Engineer: The target is a bacterial DUF1844 domain-containing protein.

Target sequence: MTESSTPSDADHAASGDLPVTFAHFVVSLGSSALVHLGEVADPSTGKVEKNLPLARNTIDVLSVLKEKTAGNLDDDETRLLDALLFDLRQKYIAASAS

Starting binder sequence: SKEKEAVRESIIRLFLKVASDDLARRVRSIERKEKYVKENPNDENIEERISQIKKDKIALALIAAIYKKIYDRLKEILANQ

Modelled complex:
Amino acid sequence: MTESSTPSDADHAASGDLPVTFAHFVVSLGSSALVHLGEVADPSTGKVEKNLPLARNTIDVLSVLKEKTAGNLDDDETRLLDALLFDLRQKYIAASAS
Amino acid sequence: SKEKEAVRESIIRLFLKVASDDLARRVRSIERKEKYVKENPNDENIEERISQIKKDKIALALIAAIYKKIYDRLKEILANQ
């Protein structure tokens, strides 16, 4: 058995080695926003908890990305980002109303 | 129309590619850990490794549920545009 790689080290590298595409980044942020909105369980804890300030921050990051990438996205990327922002903003408004 | 349906399918396909790539990586990571545990039953950290595999499987199921929720919602939003 070689001593240079343990399953933990190899798995950590493989787990952190996501494709670098705009769609992957946006989906990752959208997923995090849903977790913070309390819409889905947090995969790391298994718990459903609201953190509305962090949800708002995550949605704001997506909004900044839309502004900064204007004119540089293909149609699929643009529509995916727009659909995600639309959904997240609606859910944030609903979660903020009490 | 047929053109709007093709556009919706293209966007959904982009999302599904992203989701399937992530889920596939997580499955492969779990499989490697399971193989290691099976091949190294006397590893001094074997119980910790087994516990982490269980946590990874729970996380995988929860992440898949997140992607299902996003998928269903994208289909709704794009169908109404």

The structures and outcomes here are computed rather than measured, so every effect on binding is a prediction.

The first step is Ile70Thr, in the binder's second helix. How does it fare?

Analyst: It is far inferior to the starting design by the score. Ile70 rests against the target's Leu34, and with threonine there the binder cannot be placed reliably. A smaller, polar side chain probably makes a poor partner for that leucine. The starting design remains the incumbent.

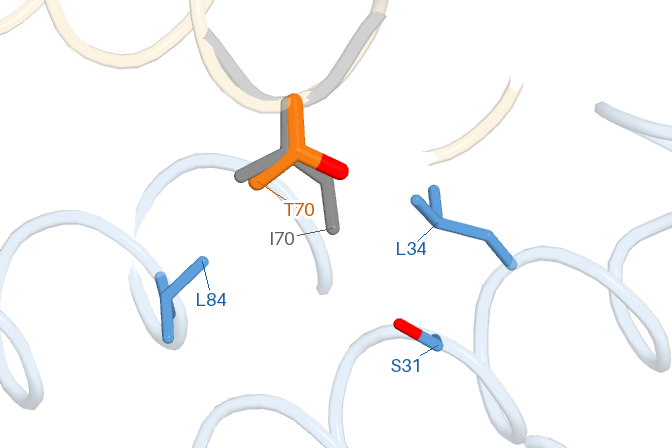
Ile70Thr is overlaid on the earlier design's pose, with the old side chain gray, the new one orange, and target residues Ser31, Leu34 and Leu84 blue. Throughout, dashed lines are the polar contacts of just the one model drawn; the text goes by what most predictions agree on, which may be fewer bonds.

Engineer: What about Leu62Ala, in the same helix?

Analyst: By the score, that is also far inferior. Leu62 lies against Ala41 and Pro43 in a target loop, while the alanine variant has no dependable binding arrangement. A lone methyl group is likely too short to reach the loop.

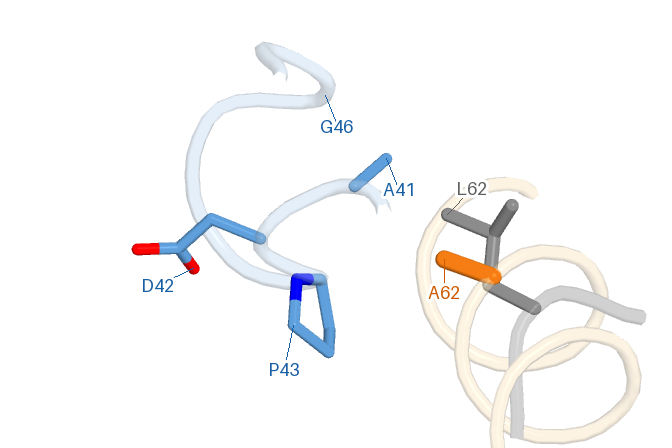
Leu62Ala is shown beside target residues Ala41, Asp42, Pro43 and Gly46.

Engineer: And Ser10Ala, in the first helix?

Analyst: The score rates it inferior by a wide margin. Ser10 forms a hydrogen bond to the target's Asp76, and alanine lacks the necessary hydroxyl. That suggests the bond matters, though the variant's placement is too uncertain to show what replaces it.

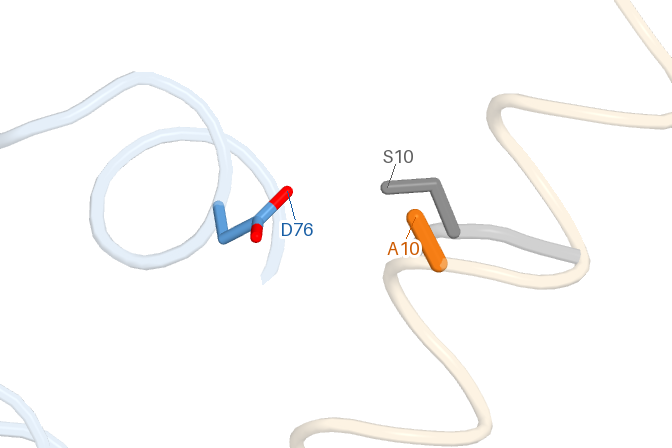
Ser10Ala is shown with the target's Asp76.

Engineer: How does Ile77Glu do, near the end of the second helix?

Analyst: It comes out far inferior by the score. Ile77 contacts the target's Ala83, Phe86 and Asp87, and the variant yields no trustworthy complex. Glutamate would bring a negative charge to a largely nonpolar patch beside an aspartate, a plausible source of the penalty.

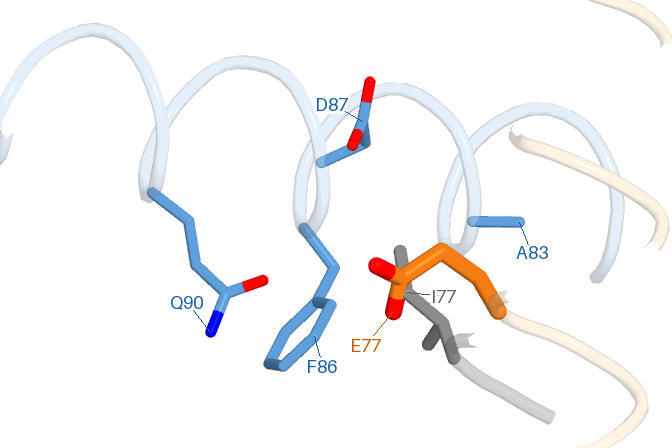
Ile77Glu appears among target residues Ala83, Phe86, Asp87 and Gln90.

Engineer: What happens with Ala59Tyr/Leu74Trp, both in the second helix?

Analyst: The pair is greatly inferior by the score. In the incumbent, Ala59 meets the target's Pro43 and Leu74 meets its Leu80. With both aromatic replacements, the docking becomes uncertain. Crowding is a reasonable guess, but neither substitution can be blamed individually.

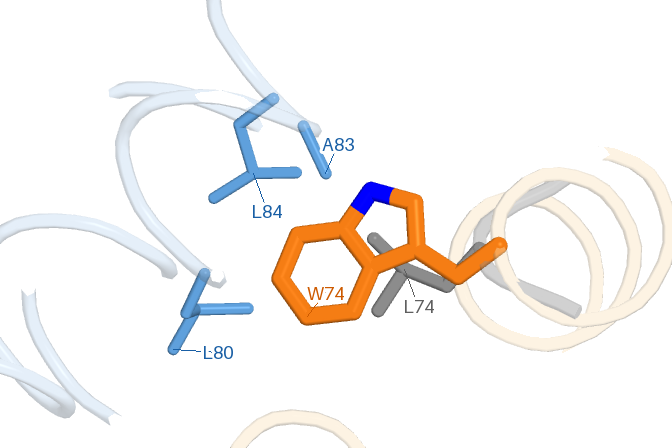
Leu74Trp is overlaid on the earlier design's pose near target residues Leu80, Ala83 and Leu84.

Engineer: Back in the first helix, what does Val18Gln do?

Analyst: It leaves the design far inferior by the score. Val18 nestles against the target's Ala23, His24 and Val27. The glutamine variant has no reliable placement, perhaps because a longer, polar side chain fits badly where a compact hydrophobic one sits.

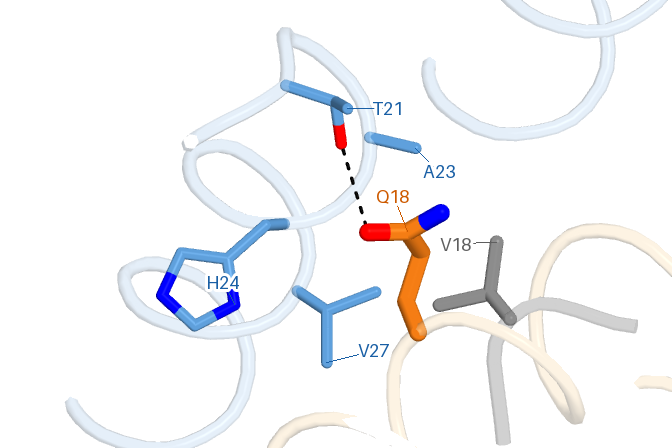
Val18Gln is drawn with target residues Thr21, Ala23, His24 and Val27.

Engineer: How about Arg25Ser/Leu62Arg, with one substitution in each helix?

Analyst: This pair is superior by the score and becomes the incumbent. Arg25 leans on the target's Leu18, whereas serine only grazes Gly16, Asp17 and Leu18. At binder position 62, arginine gives up the target's Ala41 but keeps Pro43, adds a hydrogen bond to that proline's backbone and reaches Gly46. The binder's Lys69 also gains a hydrogen bond to the backbone of target Glu39. Arginine may suit this loop because its long stem can pack while its tip bonds to exposed backbone, but the two substitutions' contributions cannot be separated.

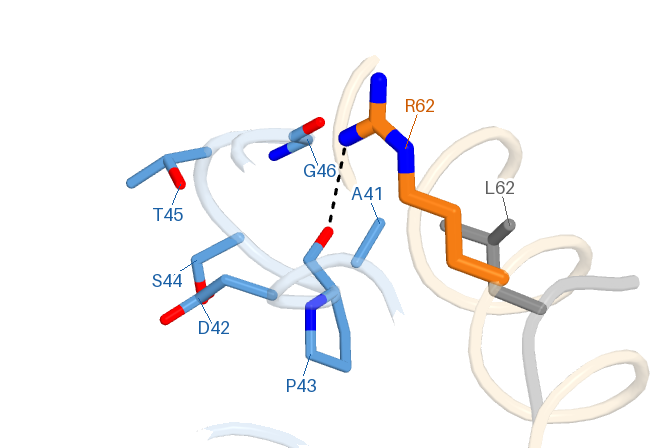
Leu62Arg is shown along the target loop from Ala41 to Gly46.

Engineer: On that background, what comes of Ile77Tyr?

Analyst: A far inferior design, by the score. Tyrosine keeps the target's Ala83 and Phe86 as neighbors but loses Asp87, and the binder's Arg73 loses its hydrogen bond to target Gln90. Those losses need not be the cause; the large, polar-tipped ring may simply fit this patch poorly.

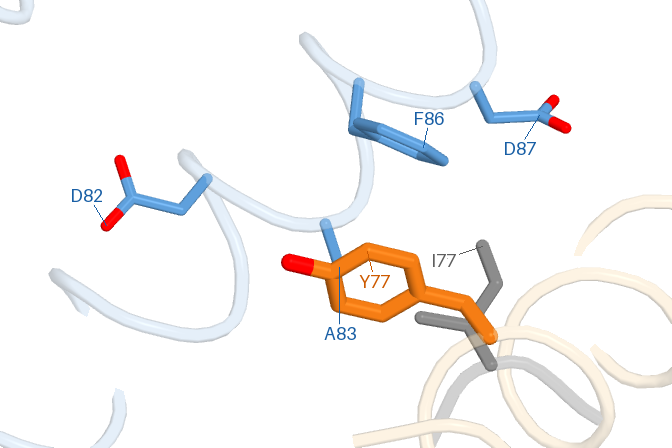
Ile77Tyr appears beside target residues Asp82, Ala83, Phe86 and Asp87.

Engineer: And Val7Glu, early in the first helix?

Analyst: The score ranks it superior, so it is carried forward. Valine merely lies against the target's Arg79, while glutamate forms a salt bridge with it. Farther along the helix, the binder's Asp21 gains contact with target Pro19 and a hydrogen bond to target His24, and binder Arg28 pairs with target Asp17. Matching the arginine's charge probably helps, and the helix may also settle better as a whole.

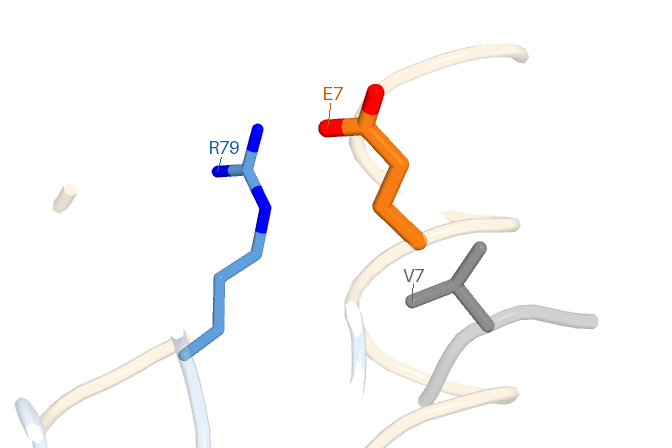
Val7Glu is shown with the target's Arg79.

Engineer: What if that binder aspartate changes, with Asp21Ile?

Analyst: The result is far inferior to the incumbent by the score. Asp21 touches the target's Pro19 and His24 and hydrogen bonds to the histidine, but isoleucine makes no consistent contact. The binder shifts, and its Arg28 loses the salt bridge to target Asp17. This position seems to need a polar partner for the histidine.

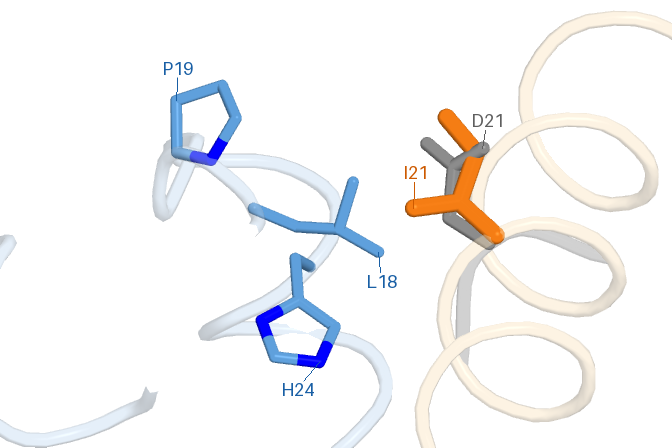
Asp21Ile is drawn near target residues Leu18, Pro19 and His24.

Engineer: How does Ser10Ala fare on the present incumbent?

Analyst: It is inferior by the score, though less severely than before. The hydrogen bond to the target's Asp76 gives way to a glancing contact, and the binder's Asp21 loses its hold on target Pro19 and His24. A penalty on two backgrounds supports the idea that the serine hydroxyl helps position this helix.

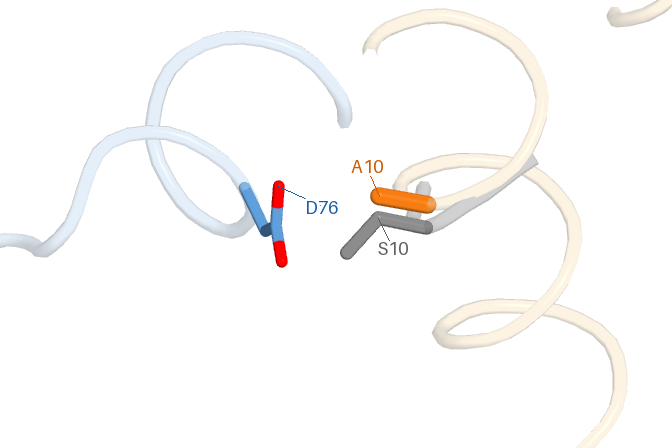
Ser10Ala appears next to the target's Asp76.

Engineer: What about the neighboring position, with Ile11Thr?

Analyst: That variant is superior by the score and takes over as the incumbent. Like isoleucine, threonine sits against the target's Arg79 and Leu80, but it adds hydrogen bonds to Asp76 through both its side chain and its backbone. Elsewhere, binder Glu7 settles against target Arg79, binder Leu14 reaches target Glu77, and binder Lys33 forms a salt bridge with target Asp11. Threonine plausibly suits this border between charged and nonpolar surfaces because it offers both a hydroxyl and a methyl group.

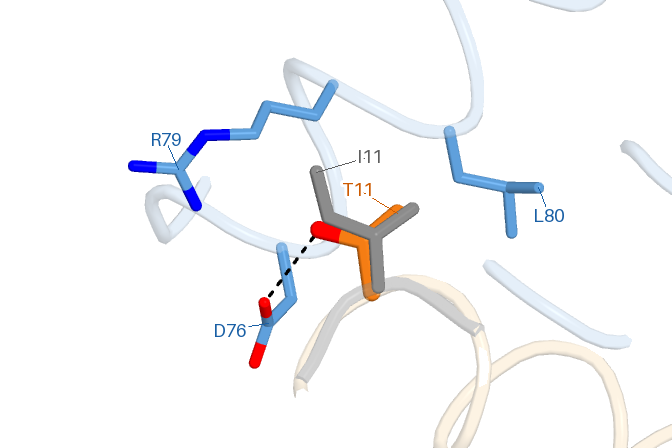
Ile11Thr is shown with target residues Asp76, Arg79 and Leu80.

Engineer: How does Ile77Val compare?

Analyst: It is about level by the score, so the incumbent stays. Valine retains the target's Ala83 and Phe86 but not Asp87. The binder's Arg26, Leu74 and Leu78 pick up target His12, Leu84 and Ala83, respectively, while its Lys33 and Arg73 lose their bonds to target Asp11 and Gln90. Since the tyrosine variant also loses the Asp87 contact and the Gln90 bond, its penalty more likely reflects size or polarity.

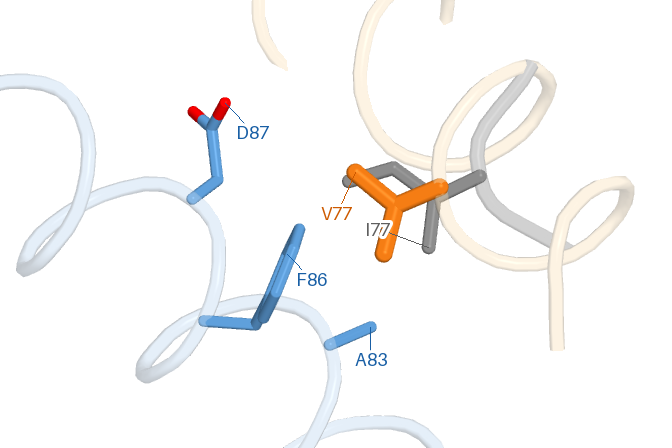
Ile77Val is drawn against target residues Ala83, Phe86 and Asp87.

Engineer: What does Asp21Glu give?

Analyst: Essentially a tie by the score, and aspartate is retained. Glutamate no longer rests against the target's His24, but it still hydrogen bonds to it and touches Pro19. Set beside the isoleucine result, this suggests that the carboxylate matters more than the exact length.

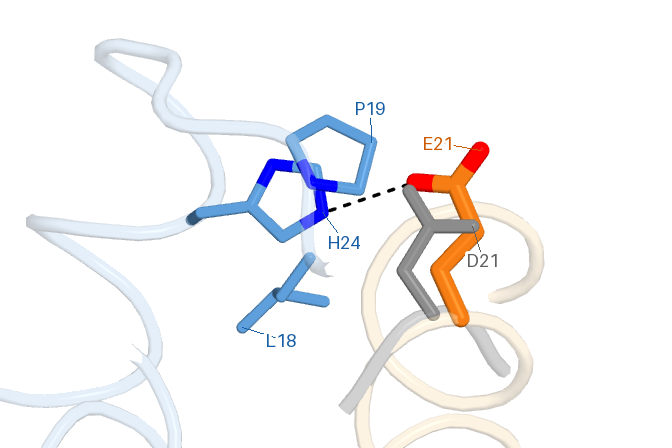
Asp21Glu appears with target residues Leu18, Pro19 and His24.

Engineer: And Tyr36Trp, toward the end of the first helix?

Analyst: The score is about the same, and the incumbent stands. Tyrosine contacts the target's Pro7. Tryptophan keeps that contact, adds Thr6 and hydrogen bonds to the backbone of Ser5, while the binder's Lys33 loses its salt bridge to target Asp11. The extra contacts bring no net predicted benefit.

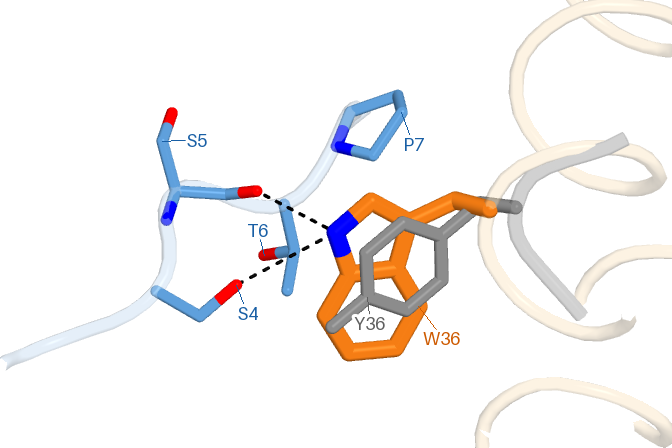
Tyr36Trp is shown beside target residues Ser4, Ser5, Thr6 and Pro7.

Engineer: What about Tyr36Val at the same position?

Analyst: It is neither superior nor inferior by the score, so tyrosine stays. Valine gives up the target's Pro7 without finding another steady partner, and the binder's Arg28 and Lys33 lose their salt bridges to target Asp17 and Asp11. With both larger and smaller side chains tolerated, this edge of the interface probably contributes little.

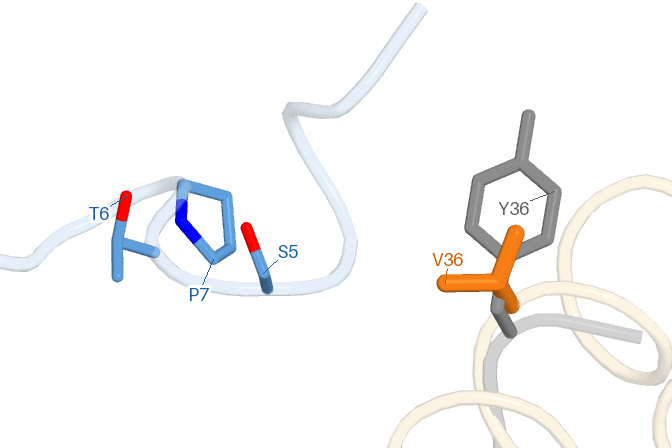
Tyr36Val is drawn near target residues Ser5, Thr6 and Pro7.

Engineer: Which design is best overall?

Analyst: The one carrying Val7Glu/Ile11Thr/Arg25Ser/Leu62Arg. It is far superior to the start by the score, and its interface is predicted with confidence. In this complex, its Ser25 also hydrogen bonds to the target's Asp17 and to the backbone of target Ala14.

Final binder sequence: SKEKEAERESTIRLFLKVASDDLASRVRSIERKEKYVKENPNDENIEERISQIKKDKIALARIAAIYKKIYDRLKEILANQ

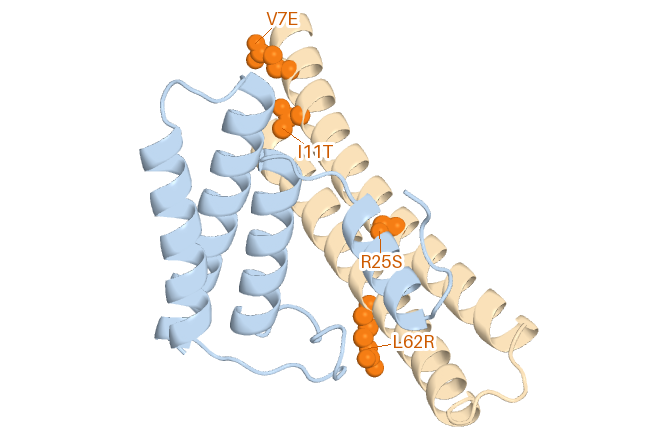
The whole final complex shows the target in pale blue and the binder in pale orange, with the side chains of Val7Glu/Ile11Thr/Arg25Ser/Leu62Arg as orange spheres.

Engineer: What does this target want from a binder?

Analyst: The predictions favor a hydrophobic center bordered by well-matched polar groups. In the center, binder Val18 meets target Ala23 and Val27, binder Ile70 meets target Leu34, and isoleucine or valine at binder position 77 covers target Ala83 and Phe86.

Along the binder's first helix, they favor glutamate at 7 for target Arg79, hydroxyls at 10 and 11 for target Asp76, and either acidic residue at 21 for target His24. Binder position 62 appears to need a long side chain for the target's Pro43 loop, with arginine favored when accompanied by serine at 25. Binder position 36 is permissive.

The changes predicted to weaken binding, and so to avoid, are polar replacements at 18, 70 or 77, alanine at 10 or 62, isoleucine at 21, and bulky aromatics at 77 or at 59 and 74 together.